Antibody substitutions against a bacterial quercetin dioxygenase-like cupin family protein

Target sequence: MEDAMRSIFDNFVVISPEKQVVEESNDSSLYERLGREYDGFKGHELISAYEFGEDWATWEMHPKGDEVVILLSGKVHFRLQLESGEELLTLENSGDYIIVPKGVWHTAKVDAKAGMIFITPGEGTQHKPA

Starting antibody Fv: VH: QVQLVQSGAEVKKPGASVKVSCKAFGYTFTNYDMHWVRQAPGQGLEWVGWIDPDDGVTNYAQKFQGRVTMTRDTSISTAYMELSRLRSDDTAVYYCARADVFAPILDIWGQGTMVTVSS VL: DIQMTQSPSSVSASVGDRVTIACRASESIINFLNWYQQRPGKAPQLLIYAASILLSGVPSRFSGSGSGTDFTLTINSLQPEDFATYYCQQYLDEPNTFGGGTKLEIK

Every structure and outcome here is computed, and no binding was measured. Numbering is sequential along each chain.

The target site includes a helical region and its flanking loops (S28 to K42), A57, T58, K64, and the stretch from G122 to P129. Each candidate is compared with the parent sequence, meaning the best design so far, which changes only where stated.

1. What is your verdict on heavy-chain N to H at position 31 with F to M at position 102? N31 hydrogen-bonds to the target's D39 backbone and touches K42; F102 nestles among target Y31, L34, F41 and G122.

Result: Unfavourable; predicted binding falls sharply. No reliable pose emerges, and neither substitution can be blamed alone.

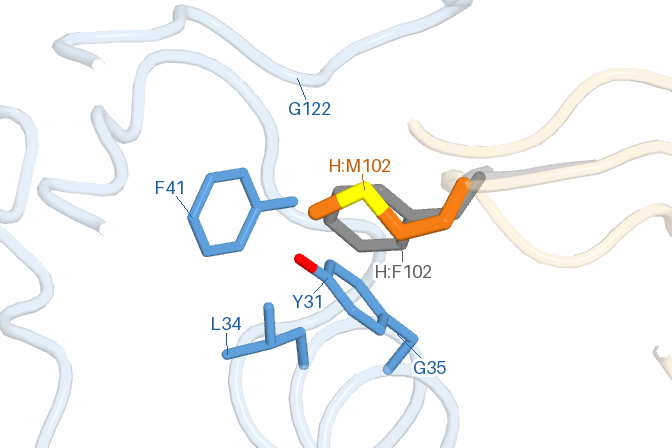
Heavy-chain F (gray) to M (orange) at position 102, with target Y31, L34, F41 and G122 (blue). Only one of the repeated predictions is pictured each time, with dashes for its possible hydrogen bonds; a bond that most other predictions lack is treated as absent in the text.

2. Good idea or bad: heavy-chain T to N at position 28 with light-chain L to T at position 92? T28 hydrogen-bonds to target D39 through backbone and side chain; L92 rests against target K128 and P129.

Result: Bad idea; modelled binding drops steeply. The pose is uncertain, so either patch could be responsible.

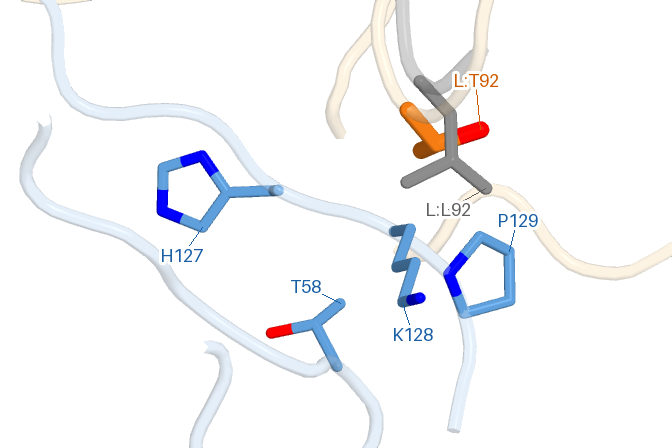
Light-chain L to T at position 92, beside target K128 and P129.

3. What do light-chain S to D at position 56 and L to W at position 92 do to affinity? S56 hydrogen-bonds to target E32; L92 touches target K128 and P129.

Result: They lower predicted affinity greatly. Repulsion from E32 or crowding by tryptophan is plausible, but there is no dependable pose to check.

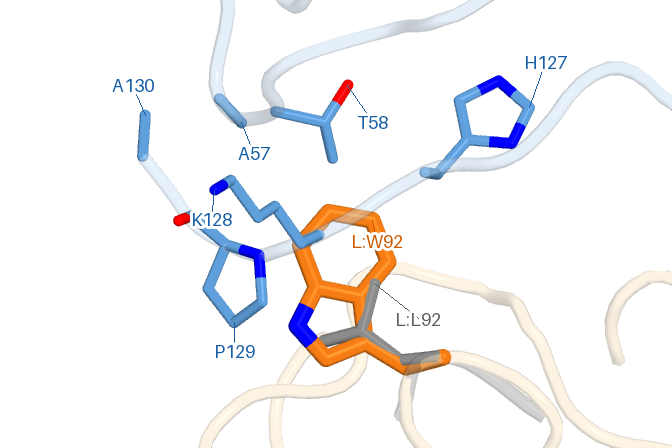
Light-chain L to W at position 92, overlaid on the parent pose near target K128 and P129.

4. How would you judge light-chain F to Y at position 32 with Y to L at position 49? F32 lies against target T58 and H127; framework residue Y49 hydrogen-bonds to the target's S28 backbone.

Result: Unfavourable; computed binding goes down. Leucine lacks tyrosine's hydrogen-bonding hydroxyl, which may matter, although the new contacts are unclear.

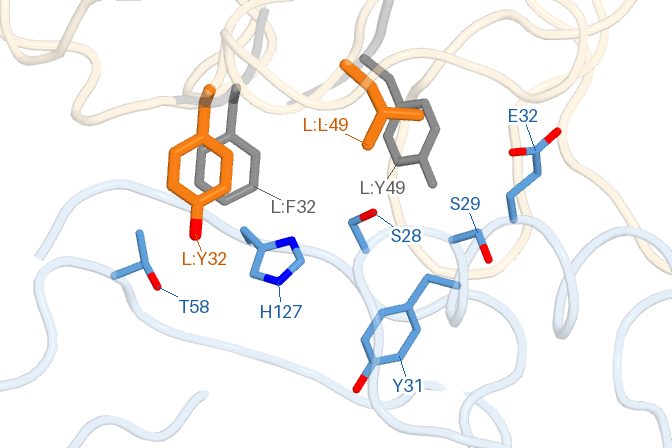
Light-chain F to Y at position 32 and Y to L at position 49, with target S28, T58 and H127.

5. Is heavy-chain Y to R at position 32 with light-chain L to M at position 92 a good idea? Y32 hydrogen-bonds to the target backbone at G35 and G40 and leans on D39 and G40; L92 meets target K128 and P129.

Result: Bad idea; predicted binding plunges. The antibody cannot be placed confidently. Arginine may fit this glycine-lined surface less well than a flat ring, but its effect is not isolated.

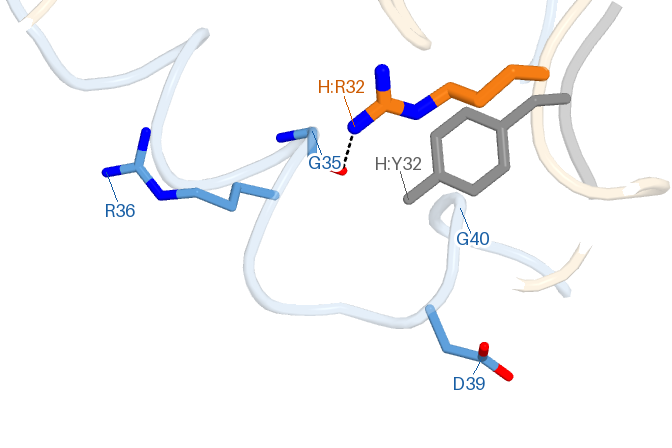
Heavy-chain Y to R at position 32, with target G35, D39 and G40.

6. What happens to affinity with heavy-chain V to T at position 101 and F to V at position 102? V101 touches target G40 and shares a backbone hydrogen bond with G124; F102 sits against target Y31, L34, F41 and G122.

Result: Modelled affinity is much lower, with no trustworthy pose. Valine may be too short for that hydrophobic pocket, though threonine could contribute.

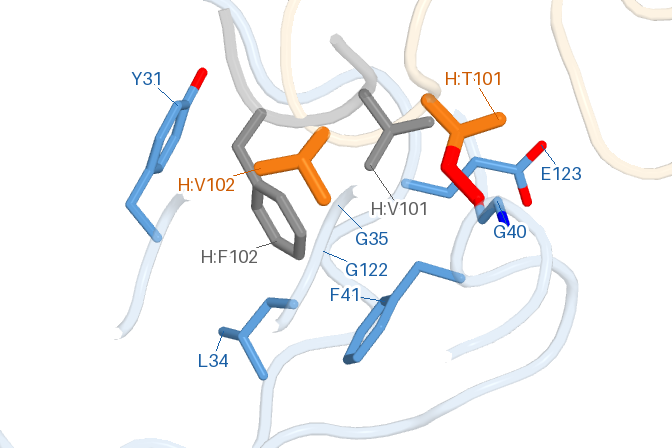
Heavy-chain V to T at position 101 and F to V at position 102, with target Y31, G40 and F41.

7. What verdict would you give heavy-chain V to T at position 101 alone? V101 contacts target G40 and G124.

Result: Unfavourable; predicted binding declines. Threonine replaces a methyl with a hydroxyl, but the pose is too uncertain to explain the cost in this parent sequence.

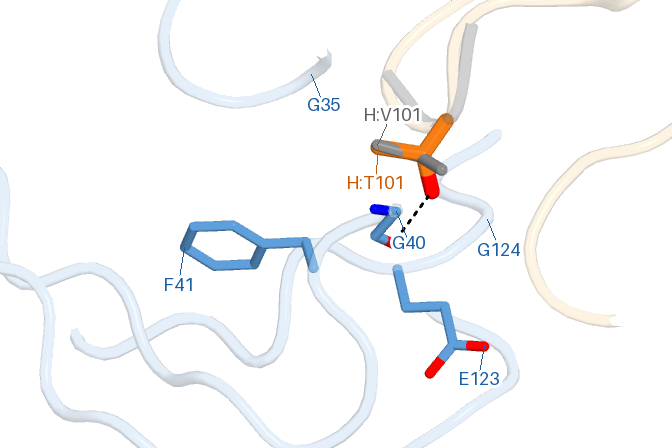
Heavy-chain V to T at position 101, with target G40 and G124.

8. Good idea or bad: heavy-chain V to T at position 101 with F to M at position 102? V101 meets target G40 and G124; F102 occupies the pocket around target F41.

Result: Bad idea; computed binding drops heavily, leaving no reliable contacts to read. The loss exceeds that from threonine alone, suggesting methionine adds a cost in this background.

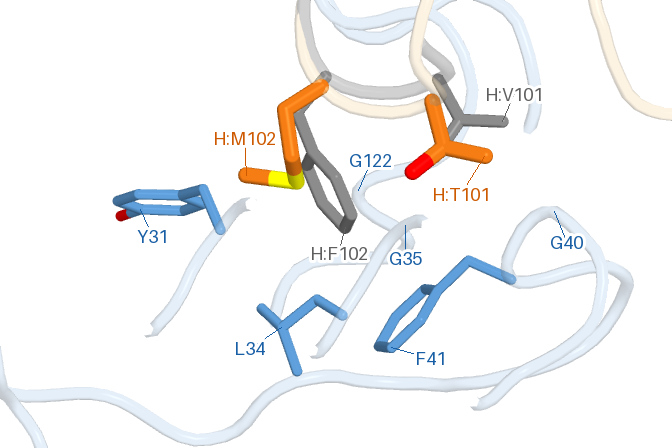
Heavy-chain V to T at position 101 and F to M at position 102, overlaid on the parent pose near target G40 and F41.

9. What does heavy-chain D to Y at position 33 do to affinity? D33, in CDR-H1, has no consistent target contact.

Result: It raises predicted affinity, and this candidate becomes the parent sequence. Y33 reaches target G124, while heavy-chain D54 gains a salt bridge to target K64. The ring probably covers backbone that glycine leaves exposed.

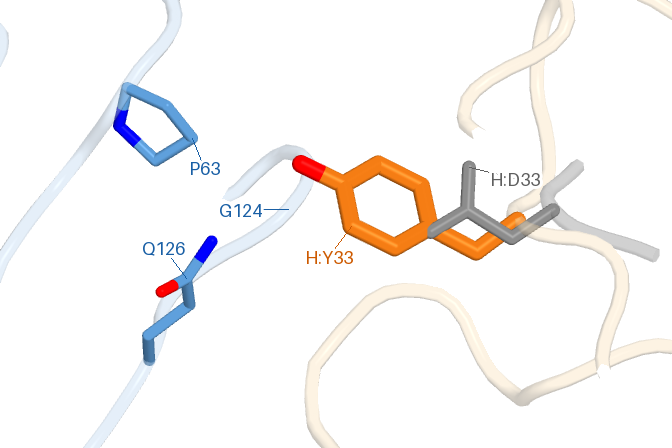
Heavy-chain D to Y at position 33, with target P63, G124 and Q126.

10. How would you rate heavy-chain D to N at position 100 with V to T at position 101? In CDR-H3, D100 grazes target Y31 and G35; V101 touches target G35 and G40 and bonds backbone to backbone with G124.

Result: Favourable; modelled binding goes up, and both substitutions carry forward. N100 hydrogen-bonds to the target's E32 backbone, and T101 to the G124 backbone while still touching G40. Light-chain Y49 now meets target E32, though light-chain S56 loses its bonds there. Removing a negative charge near E32 may help, but asparagine is not tested alone.

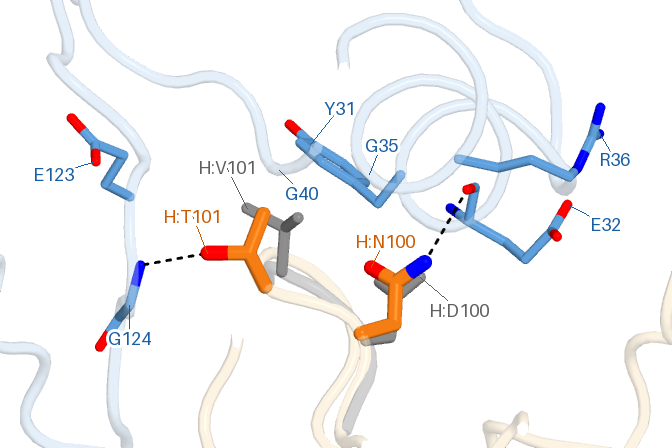
Heavy-chain D to N at position 100 and V to T at position 101, with target E32, G40 and G124.

11. Is heavy-chain T to Q at position 101 a good idea? T101 touches target G40 and hydrogen-bonds to the G124 backbone.

Result: Bad idea; expected binding drops. Q101 still bonds to G124 but loses G40, suggesting a compact side chain fits better.

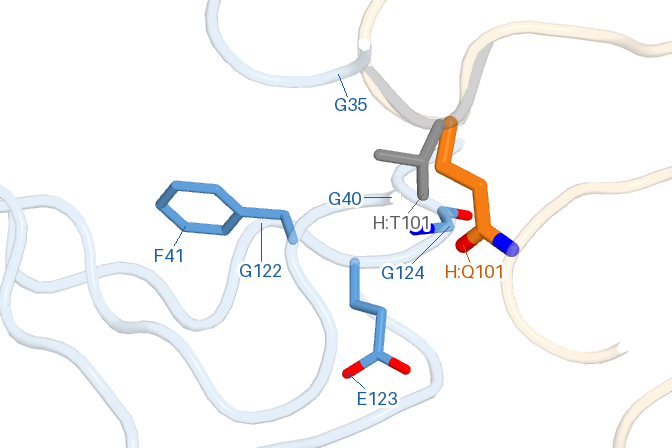
Heavy-chain T to Q at position 101, with target G40 and G124.

12. How does heavy-chain P to N at position 104 affect affinity? P104, in CDR-H3, makes no lasting target contact.

Result: It raises computed affinity and joins the parent sequence. N104 lies against target H127, to which the light-chain Y91 backbone now hydrogen-bonds. Heavy-chain A103 meets target E32, and heavy-chain T101 shifts its packing from target G40 to G124. Removing proline may let the loop settle.

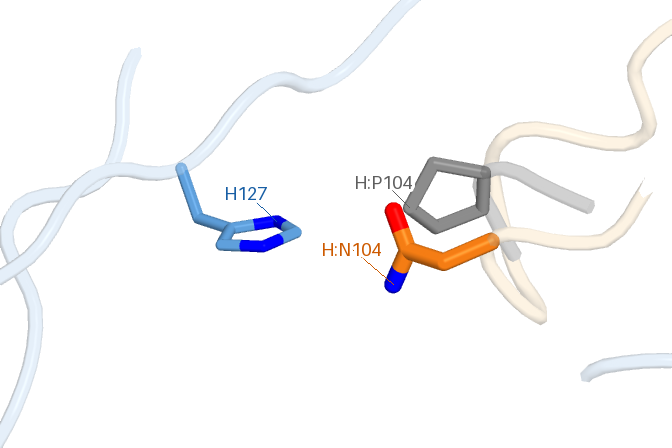
Heavy-chain P to N at position 104, beside target H127.

13. What is your verdict on heavy-chain F to M at position 102 with light-chain N to W at position 96? F102 contacts target Y31, L34, G35, F41 and G122; N96 has no regular target partner.

Result: Favourable; predicted binding rises, and both are kept. Flexible, nonpolar M102 holds the same contacts, while W96 makes no steady ones. Heavy-chain N31 gains packing against target D39. Bonds disappear between heavy-chain Y33 and target Q126, heavy-chain D54 and target K64, and light-chain Y91 and target H127. These contacts do not explain the gain, and neither substitution earns sole credit.

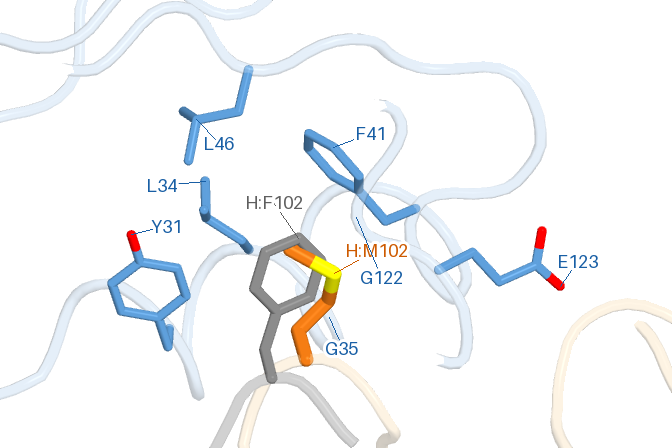
Heavy-chain F to M at position 102, with target Y31, L34, F41 and G122.

14. Good idea or bad: heavy-chain T to V at position 28? T28 hydrogen-bonds to target D39.

Result: Neither, really; modelled binding holds about steady, and the parent sequence stays. V28 loses D39, and heavy-chain N31 also drops a bond to it, so these bonds appear dispensable here.

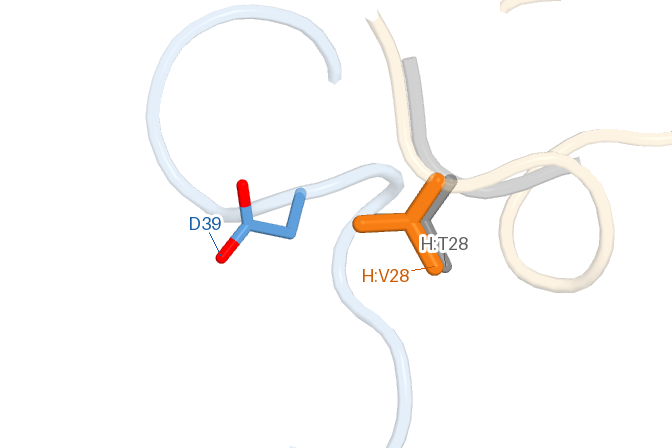
Heavy-chain T to V at position 28, beside target D39.

15. What do heavy-chain N to K at position 104 and light-chain I to V at position 30 do to affinity? N104 now only brushes target T125 and H127; I30 rests on target A57.

Result: They leave predicted affinity roughly unchanged, and neither is kept. K104 hydrogen-bonds to the T125 backbone and lies against H127, while the shorter V30 scarcely reaches A57. Gains and losses may cancel.

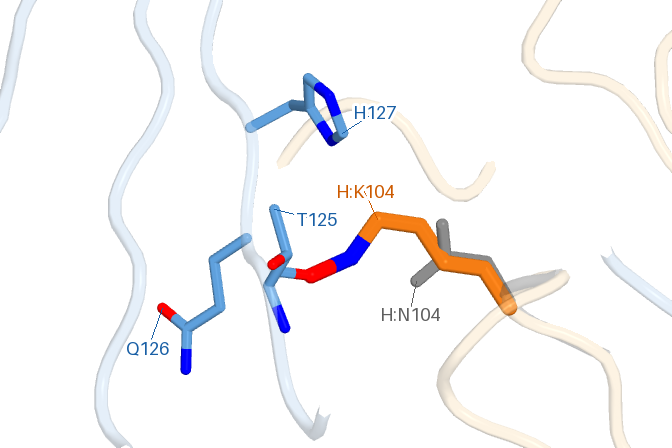
Heavy-chain N to K at position 104, with target T125 and H127.

16. How would you judge heavy-chain T to H at position 28 with D to Y at position 55? T28 hydrogen-bonds to target D39; D55 forms a salt bridge with target K64.

Result: Neutral; computed binding is essentially flat, and the parent sequence stays. H28 bonds to and touches D39, while Y55 trades the bridge for packing against K64. Heavy-chain D54 picks up a K64 bridge, perhaps compensating, but also nears the like-charged target E123.

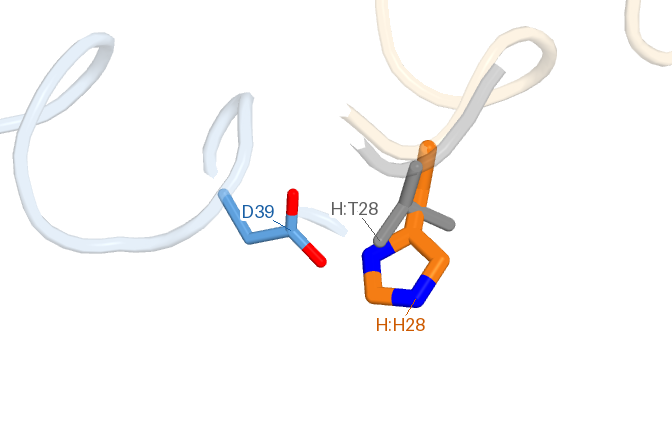
Heavy-chain T to H at position 28, beside target D39.

Candidate 13 is the best overall, predicted to bind far better than the start. It carries heavy-chain Y33, N100, T101, M102 and N104, plus light-chain W96.

Final sequence: VH: QVQLVQSGAEVKKPGASVKVSCKAFGYTFTNYYMHWVRQAPGQGLEWVGWIDPDDGVTNYAQKFQGRVTMTRDTSISTAYMELSRLRSDDTAVYYCARANTMANILDIWGQGTMVTVSS VL: DIQMTQSPSSVSASVGDRVTIACRASESIINFLNWYQQRPGKAPQLLIYAASILLSGVPSRFSGSGSGTDFTLTINSLQPEDFATYYCQQYLDEPWTFGGGTKLEIK

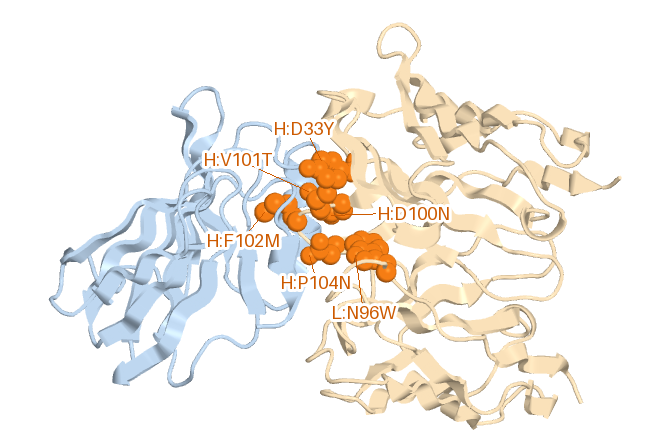
The final complex, with the target pale blue, the antibody pale orange and substituted side chains as orange spheres.

The predictions favour a heavy chain with a sizeable nonpolar residue at 102 for target Y31, L34 and F41, and tyrosines at 32 and 33 against target glycines. They also favour neutral N100 with a compact residue at 101, and asparagine over proline at 104. Acidic heavy-chain residues 52, 54 and 55 pair with target K42 and K64, while light-chain I30, F32, Y49 and L92 supply surrounding packing.

Avoid glutamine at heavy-chain 101. Be wary of heavy-chain R32 or V102, light-chain L49 or D56, and replacements for light-chain L92, although these lose only in combinations. Heavy-chain T101 and M102 appear in both losing and winning candidates, so judge them alongside the rest of the sequence.